# Side chains at an interface: a minibinder for a Dielma fastidiosa thioredoxin

The target, a thiol-disulfide isomerase/thioredoxin from Dielma fastidiosa: MKKYRFILALTCLALTGCQKAAVMNIAEDSASYDLLDLNEQKVMLSDLQGKKVYIKFWATWCPICLGGLEDVQALASEDHDFEVVTIVTPNANGEKDTDAFIDWFQGLGMDQLPVLLDENGSLAEALNVRGFPTSAFFDAGGNLIKVQPGHLDNDAITSFMDSIE

The starting design, a minibinder of 80 residues: SEHRRNMAGLRRLARARDEGDFEQYIEVVKELADAGDELAQRMYRQLQVYQEWFEQGYITEDLVQQMMDGFYDYLKEAWQ

Folding the sequences together gives this model.
């Protein structure tokens, strides 16, 4: 009796401060996000189910982001037990519109970099992405594990992904 | 002129960057943003996020230095 009532009281106080972790699952919430590929075809995040997922949010005006694109492309081109995706949000935070971004990106010649367009900004908003670059990590079940602000190199990304089931 | 203001701003940014004075770097960008430069307005918003991230321990002093170098190069190229 004492353990049950005491634990419940302490748990209630702790849970008030710990409920910040929104339950985010890319398969269950996939229809809420308006993602396009570079051919402007709809992409469902549920198509990524079954593997861990690394997402890098970036912007065309972000110099740190641009300096890291070749490394992220190399990471995406290697064999891993995780998927690599990068995301740009058109028309938000001074970003180019969709057509202008696609034209600009074609000029870079980075054909192996996976880029999706978060057309209505809903994914970036759901993950509380406030600046660039920002990384998001998902387990193989599609559950959000971590959102990490700032730049991560490939070794840091791989080390964290290896720690996730 | 706009060009003269931007070139003077670049010299002030270079000095702040070389001295490691991130607060002064942000102030210079803010002055250019307040003067109506759209690129500076965008950079100022991002610099405020980086300042918050540094204070919270999400980024290191080395990354802040790299960011000052990168923004300087980007602004220099855009304003040429």
């Amino acid at each position: 009796m004492k353990k049950y009532r005491f634990i419940l009281a302490l748990t209630c106080l702790a849970l008030t401060g710990c409920q910040k972790a929104a339950v985010m699952n890319i398969a269950e919430d996939s229809a809420s996000y308006d993602l396009l590929d570079l051919n402007e075809q709809k992409v469902m995040l549920s198509d990524l189910q079954g593997k861990k997922v690394y997402i890098k949010f970036w912007a065309t005006w972000c110099p740190i982001c641009l300096g890291g694109l070749e490394d992220v492309q190399a990471l995406a081109s290697e064999d891993h037990d995780f998927e690599v995706v990068t995301i740009v949000t058109p028309n938000a935070n001074g970003e180019k519109d969709t057509d202008a971004f696609i034209d600009w990106f074609q000029g870079l010649g980075m054909d192996q970099l996976p880029v999706l367009l978060d057309e209505n900004g809903s994914l970036a908003e759901a993950l509380n992405v406030r600046g660039f670059p920002t990384s998001a990590f998902f387990d193989a079940g599609g559950n959000l594990i971590k959102v990490q602000p700032g730049h991560l190199d490939n070794d840091a990304i791989t080390s964290f992904m290896d720690s996730i089931e | 002129s706009e060009h003269r203001r931007n070139m003077a701003g670049l010299r002030r940014l270079a000095r702040a960057r070389d001295e490691g004075d991130f607060e002064q770097y942000i102030e210079v960008v803010k002055e250019l943003a307040d003067a109506g430069d759209e690129l500076a307005q965008r950079m100022y918003r991002q610099l405020q996020v980086y300042q918050e991230w540094f204070e919270q321990g999400y980024i290191t002093e080395d990354l802040v230095q790299q960011m000052m170098d990168g923004f300087y190069d980007y602004l220099k190229e855009a304003w040429q």

The site on the target was built largely from loops. Trp61 and Cys62 led into a helix bearing Pro63 and Ile64. Other loops supplied Asn93 and Gly94, the run of Arg130, Gly131, Phe132 and Pro133, and the pair Gly150 and His151, while Thr134, Gln148 and Pro149 lay in strands.

Every structure and binding outcome described here was computed, not measured.

## Step 1: Gln66→Ile

Predicted affinity for the target increased after Gln66→Ile, with the starting design as reference. The start had no reliable bound arrangement, so the original glutamine, in binder helix 4, could not be assigned any contacts. In the variant, Ile66 rested against the target's Pro63.

A proline ring offers a small nonpolar surface, and isoleucine could plausibly cover it without taking a polar amide out of water. The change was carried forward.

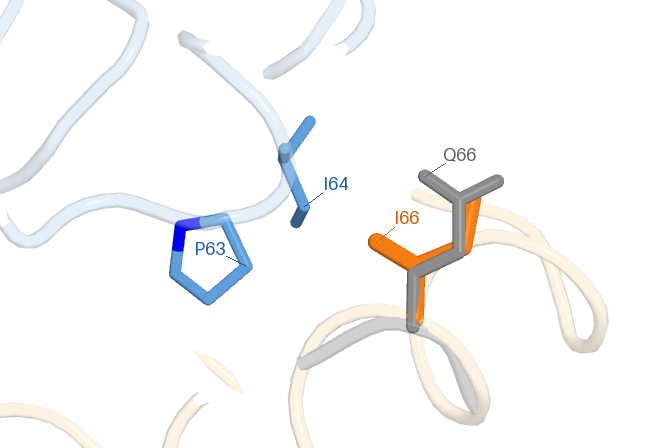
Gln66→Ile, with the old binder laid onto the new pose, showing the old side chain in gray, the new one in orange, and target Pro63 and Ile64 in blue. Throughout, dashed lines are the polar contacts of just the one model drawn; the text follows the consensus of the predictions, so the two can differ.

## Step 2: Gly70→Glu

The Gly70→Glu variant's engagement with the target was predicted to fade sharply relative to the best design so far. Gly70, one turn along helix 4 from Ile66, had only grazed the target's Pro63. With glutamate there, the binder could no longer be placed with confidence.

A glycine can be valuable for the room it leaves. Glutamate probably brought bulk and charge to a spot where the helix passed close to a nonpolar surface. Gly70 stayed.

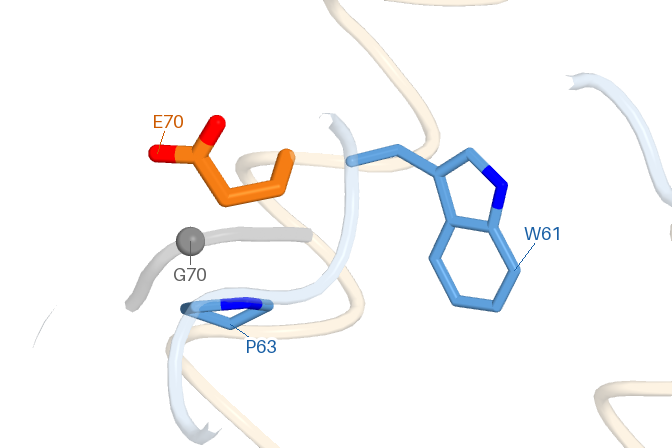
Gly70→Glu in the binder, beside target Trp61 and Pro63.

## Step 3: Arg42→Ile

Arg42→Ile gave a far better predicted binder. Arg42, in helix 3, had made no consistent contact with the target, whereas Ile42 lay against the target's Gly94.

Glycine leaves a loop's backbone exposed, and a compact nonpolar side chain can approach it closely. Removing a long, flexible, positively charged residue may have mattered as much as adding that contact. Ile42 joined Ile66 in the best design so far.

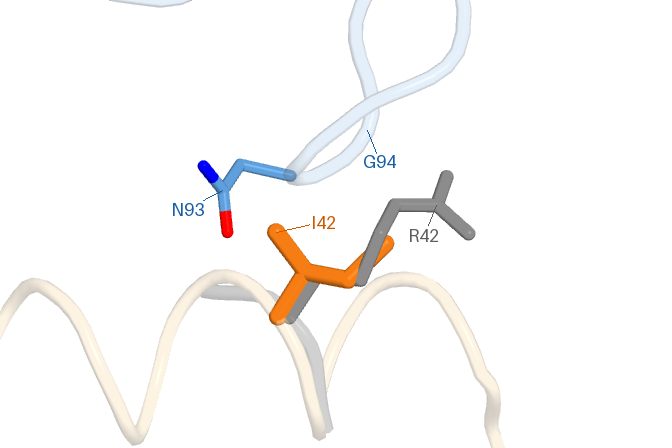
Arg42→Ile near target Asn93 and Gly94, with the old binder superimposed on the new pose.

## Step 4: Trp53→Ser

After Trp53→Ser, computed affinity fell far below that of the best design so far. From helix 3, Trp53 had spread across the target's Gly131, Phe132, Pro133, Pro149 and Gly150. The serine variant had no dependable position on the target.

Glycine backbones, proline rings and phenylalanine make a good seat for a broad, flat indole. Serine, small and polar, presumably left that surface uncovered and the two target segments unbridged. Trp53 was retained.

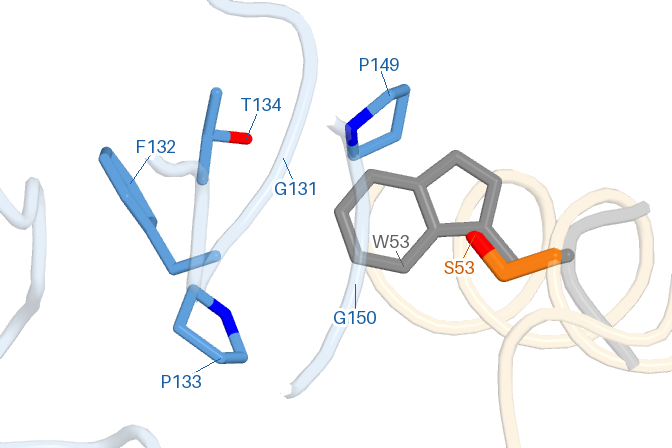
Trp53→Ser, with the variant laid onto the earlier design's pose, among target Gly131 to Thr134, Pro149 and Gly150.

## Step 5: Glu52→Trp

Modelled engagement weakened greatly in the Glu52→Trp variant. Glu52, in helix 3, had formed a salt bridge with the target's Arg130, and after the change no trustworthy complex emerged.

Tryptophan can stack against arginine, but it cannot supply an opposite charge. The lost ion pair was a likely cause, although the bulk of the new ring may also have interfered. The change was dropped.

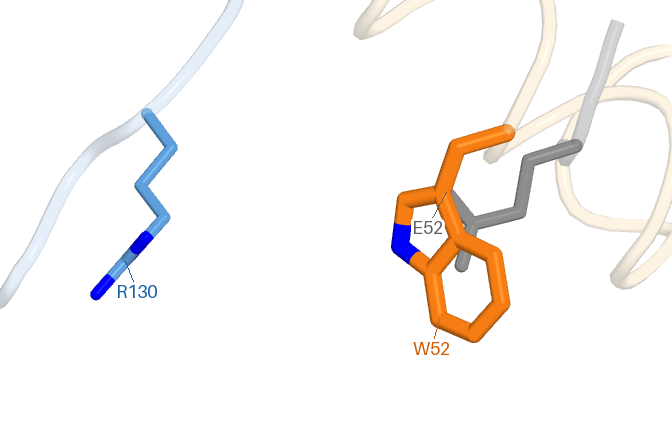
Glu52→Trp in the binder, with target Arg130.

## Step 6: Glu52→Arg

Glu52→Arg made for a much worse binder in the prediction. The salt bridge to the target's Arg130 again gave way to an uncertain binding arrangement.

Arginine kept the position long and polar but reversed its charge, so it would be expected to repel its former partner. The similar results for tryptophan and arginine pointed to what both lacked, a negative charge. Glu52 remained.

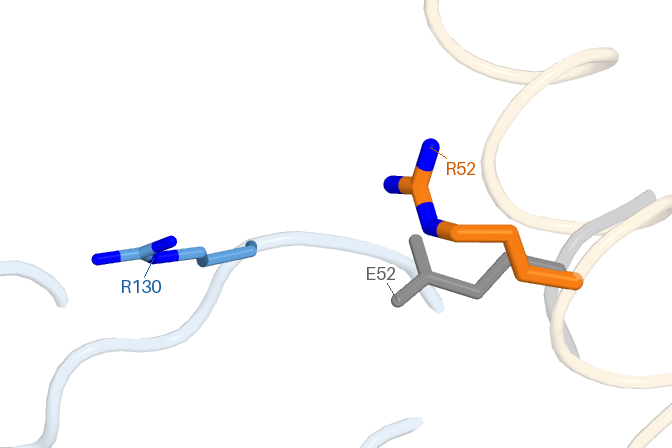
Glu52→Arg in the binder, next to target Arg130.

## Step 7: Trp53→Phe

Expected affinity dropped steeply with Trp53→Phe, compared with the best design so far. Phe53 still met the target's Gly131, Pro149 and Gly150, but it lost the contacts that tryptophan had made with Phe132 and Pro133.

An aromatic ring alone was apparently insufficient. Taken with the serine result, this suggested that the position needed the full reach of tryptophan's fused rings, and it showed how costly a seemingly conservative change can be. Trp53 was kept.

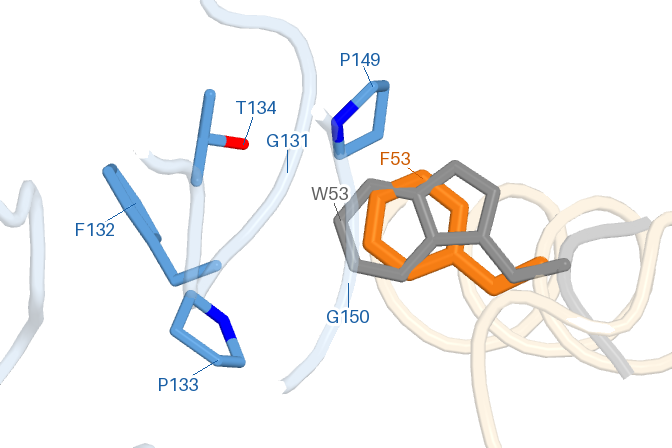
Trp53→Phe, surrounded by target Gly131 to Thr134, Pro149 and Gly150.

## Step 8: Tyr74→Gln

The Tyr74→Gln variant's engagement with the target was predicted to intensify. Tyr74, in helix 4, had leaned on the target's Trp61. Gln74 preserved that contact and added a hydrogen bond to the backbone of the same residue.

Glutamine carries an amide on a slender, flexible arm, which probably reached the backbone at an angle unavailable to tyrosine's rigid ring. Gln74 was carried forward with Ile42 and Ile66.

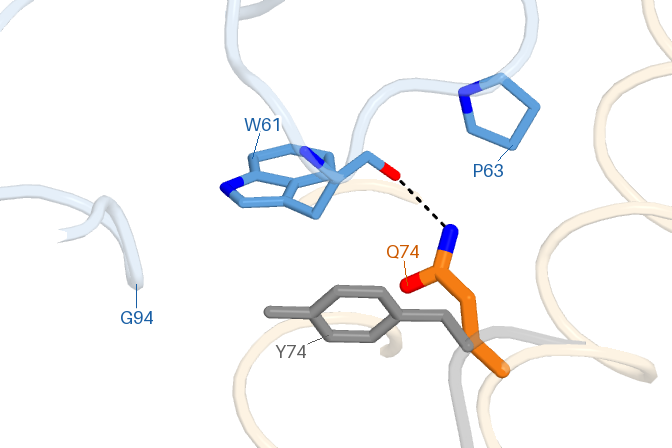
Tyr74→Gln, shown with target Trp61, Pro63 and Gly94.

## Step 9: Leu63→Pro

Leu63→Pro produced a worse predicted binder. Leu63, in binder helix 4, had nestled against the target's Ile64 and His151, while the proline made no lasting contact.

The effects spread along the interface. The binder's Tyr50 and Met67 lost the target's Ile64, and the binder's Phe71 lost the target's Pro63. New contacts formed between binder Ile42 and target Asn93, binder Tyr50 and target Trp61, and binder Ile66 and target Ile64, but they evidently did not compensate. Proline lacks both leucine's reach and a backbone amide hydrogen, and it may have altered how the helix sat. Leu63 stayed.

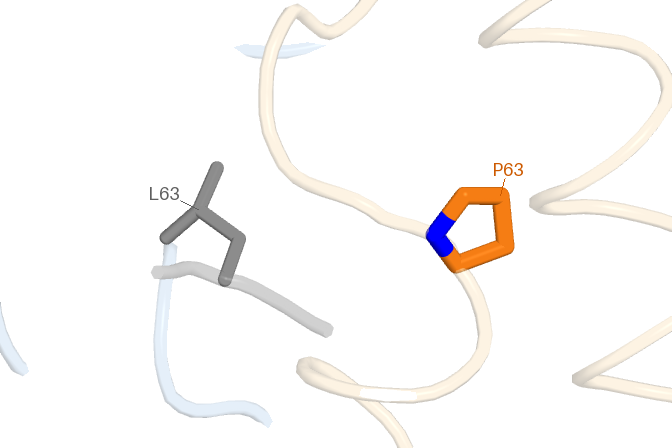
Leu63→Pro, with the old binder laid onto the new pose and no target residue near enough to be drawn.

## Step 10: Glu52→Arg

Computed affinity decreased greatly when Glu52→Arg was made again, now in the best design so far with its Gln74. As before, a design with a salt bridge to the target's Arg130 became one that could not be reliably positioned.

The hydrogen bond gained on helix 4 thus did not appear to offset a charge reversal on helix 3. Glu52 was retained.

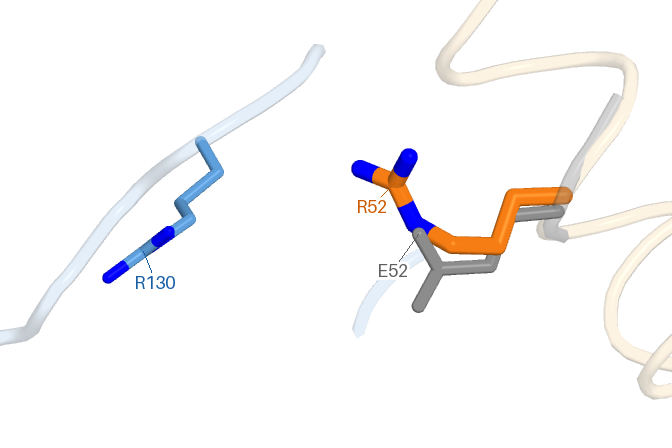
The repeated Glu52→Arg change, with target Arg130.

## Step 11: Val49→Thr and Tyr58→Phe

With Val49→Thr and Tyr58→Phe together, predicted engagement faded. Val49, in helix 3, had pressed against the target's Arg130, whereas Thr49 only brushed Arg130 and Gly131. In the binder's loop, Phe58 lay on the target's Pro149 just as Tyr58 had.

Threonine exchanges one of valine's methyl groups for a hydroxyl, which may have suited the hydrocarbon stem of arginine less well. Yet the loss of tyrosine's hydroxyl could also have mattered, and neither change was tested alone. Both were set aside.

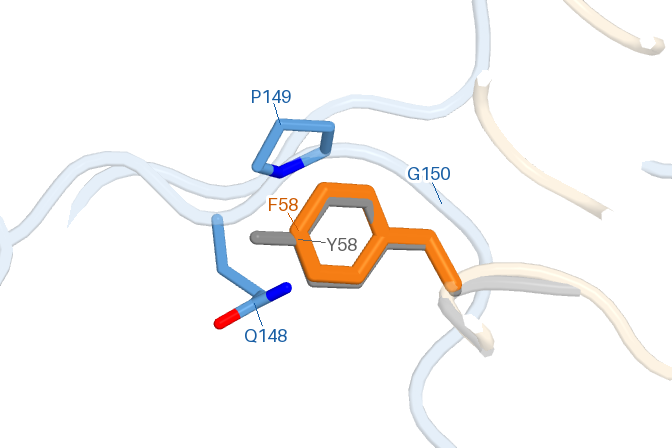
Tyr58→Phe, beside target Gln148, Pro149 and Gly150.

## Step 12: Leu63→Trp

Leu63→Trp brought essentially no change in predicted binding. Like leucine, Trp63 contacted the target's Ile64 and His151, and it also reached the target's Gly67.

The position seemed to have room for a larger nonpolar residue, and tryptophan preserved the packing that proline had lost. The added contact, however, yielded no clear benefit. The best design so far kept Leu63.

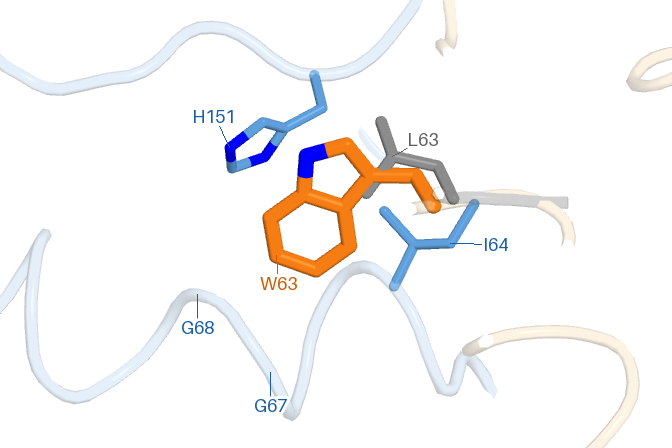
Leu63→Trp, with target Ile64, Gly67, Gly68 and His151.

## Step 13: Ile66→Lys

Modelled affinity was roughly maintained following Ile66→Lys. Ile66 had sat firmly on the target's Pro63, while Lys66 made only glancing contact with Pro63 and Ile64.

This qualified the lesson of step 1, since snug packing by isoleucine was apparently not essential in this later design. Lysine's long hydrocarbon stem may have offered enough nonpolar cover while its charge stayed in water, something the shorter glutamine might do less well. The contacts alone did not settle the matter. Ile66 remained.

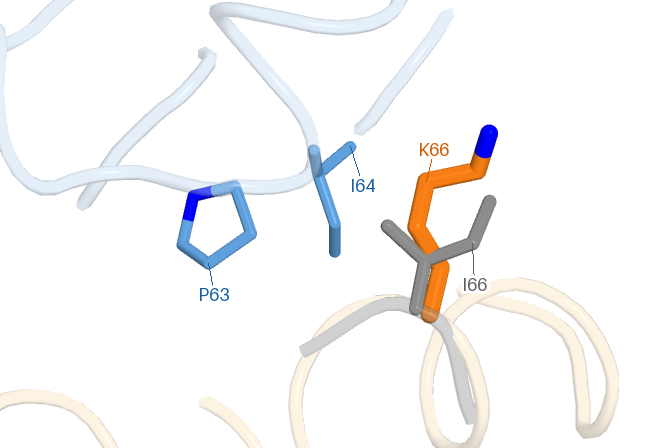
Ile66→Lys, near target Pro63 and Ile64.

## Step 14: Gln74→Trp

The Gln74→Trp variant was expected to engage the target far more weakly than the best design so far. Trp74 still rested on the target's Trp61, but the hydrogen bond to its backbone was gone.

Both aromatic residues seen at this position lacked that bond, and both fared worse than glutamine. A well-placed polar group therefore seemed more useful here than ring surface, and tryptophan's size may have added crowding. Gln74 was kept.

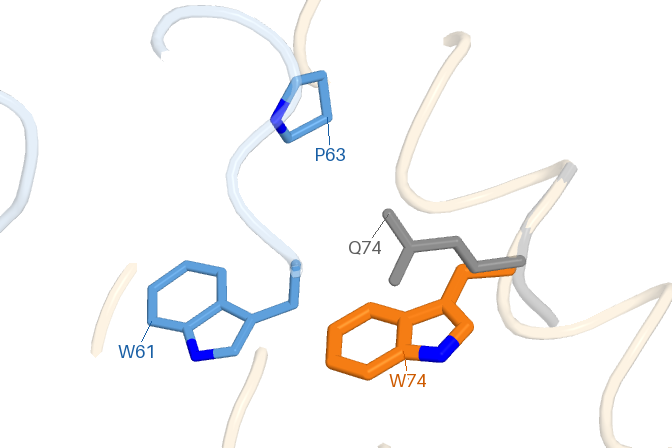
Gln74→Trp, alongside target Trp61 and Pro63.

## Step 15: Met43→Lys and Gln56→Glu

Met43→Lys together with Gln56→Glu yielded a better predicted binder. Both positions lay in helix 3. Met43 had made no persistent contact with the target, and Lys43 merely skimmed the target's Trp61. Neither glutamine nor glutamate at position 56 held a regular contact.

Elsewhere, the binder's Gln46 gained a hydrogen bond to the backbone of target Asn93, and the binder's Tyr50 settled against target Trp61, while binder Ile42 lost its contact with target Gly94. A small shift in the binder's seating may have been responsible. The contacts of the changed residues explained little, and neither change could be credited alone. Both were carried forward.

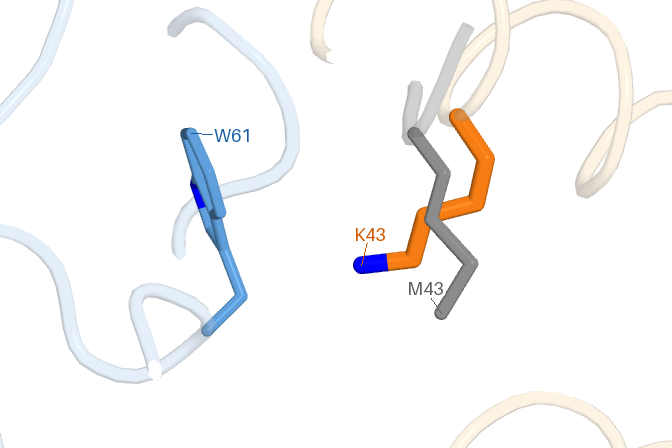
Met43→Lys in the binder, with target Trp61.

## The best design overall

The design from step 15 ranked highest, combining Arg42→Ile, Met43→Lys, Gln56→Glu, Gln66→Ile and Tyr74→Gln. Its predicted binding was far better than that of the start, and its interface was modelled with confidence.

Its sequence: SEHRRNMAGLRRLARARDEGDFEQYIEVVKELADAGDELAQIKYRQLQVYQEWFEEGYITEDLVQIMMDGFYDQLKEAWQ

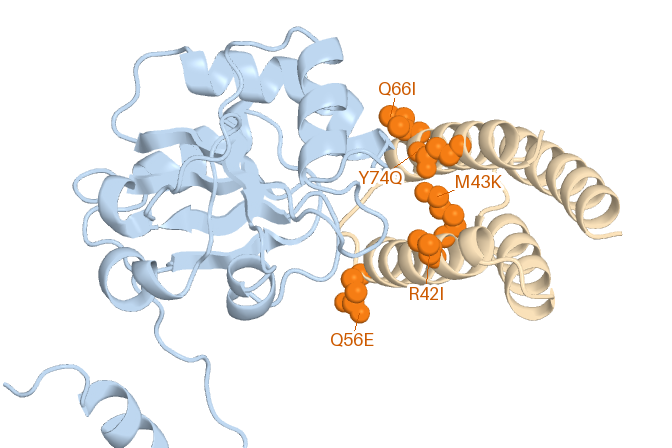
The whole final complex, with the target in pale blue, the binder in pale orange, and side chains that differ from the start as orange spheres.

## What this target wants from a binder

On binder helix 3, the predictions favored tryptophan at position 53, broad enough to span the target's Gly131 to Pro133 as well as Pro149 and Gly150, and a negatively charged glutamate at 52 to pair with the target's Arg130. On helix 4, they favored glutamine at 74 to hydrogen-bond with the backbone of target Trp61, a sizeable nonpolar residue at 63 against target Ile64 and His151, and glycine over glutamate at 70. Position 66, beside the target's Pro63, accepted isoleucine or lysine.

Other binder residues contributed to the final interface without being varied on their own. Gln46 and Tyr50 touched the target's Trp61 and hydrogen-bonded to its backbone at Asn93 and Phe132, respectively. Tyr58 covered target Pro149, Met67 met target Ile64, and Phe71 lay against target Trp61 and Pro63. The predictions also preferred isoleucine to arginine at 42, and favored Lys43 with Glu56 as a pair, although direct contacts did not fully account for either preference.

The changes to avoid, by these predictions, were shrinking Trp53, removing or reversing the charge at 52, placing glutamate at 70 or proline at 63, putting an aromatic ring at 74, and combining Thr49 with Phe58. Overall, they favored fitted nonpolar cover over the target's prolines and glycines, secured by a salt bridge and by hydrogen bonds to exposed loop backbone.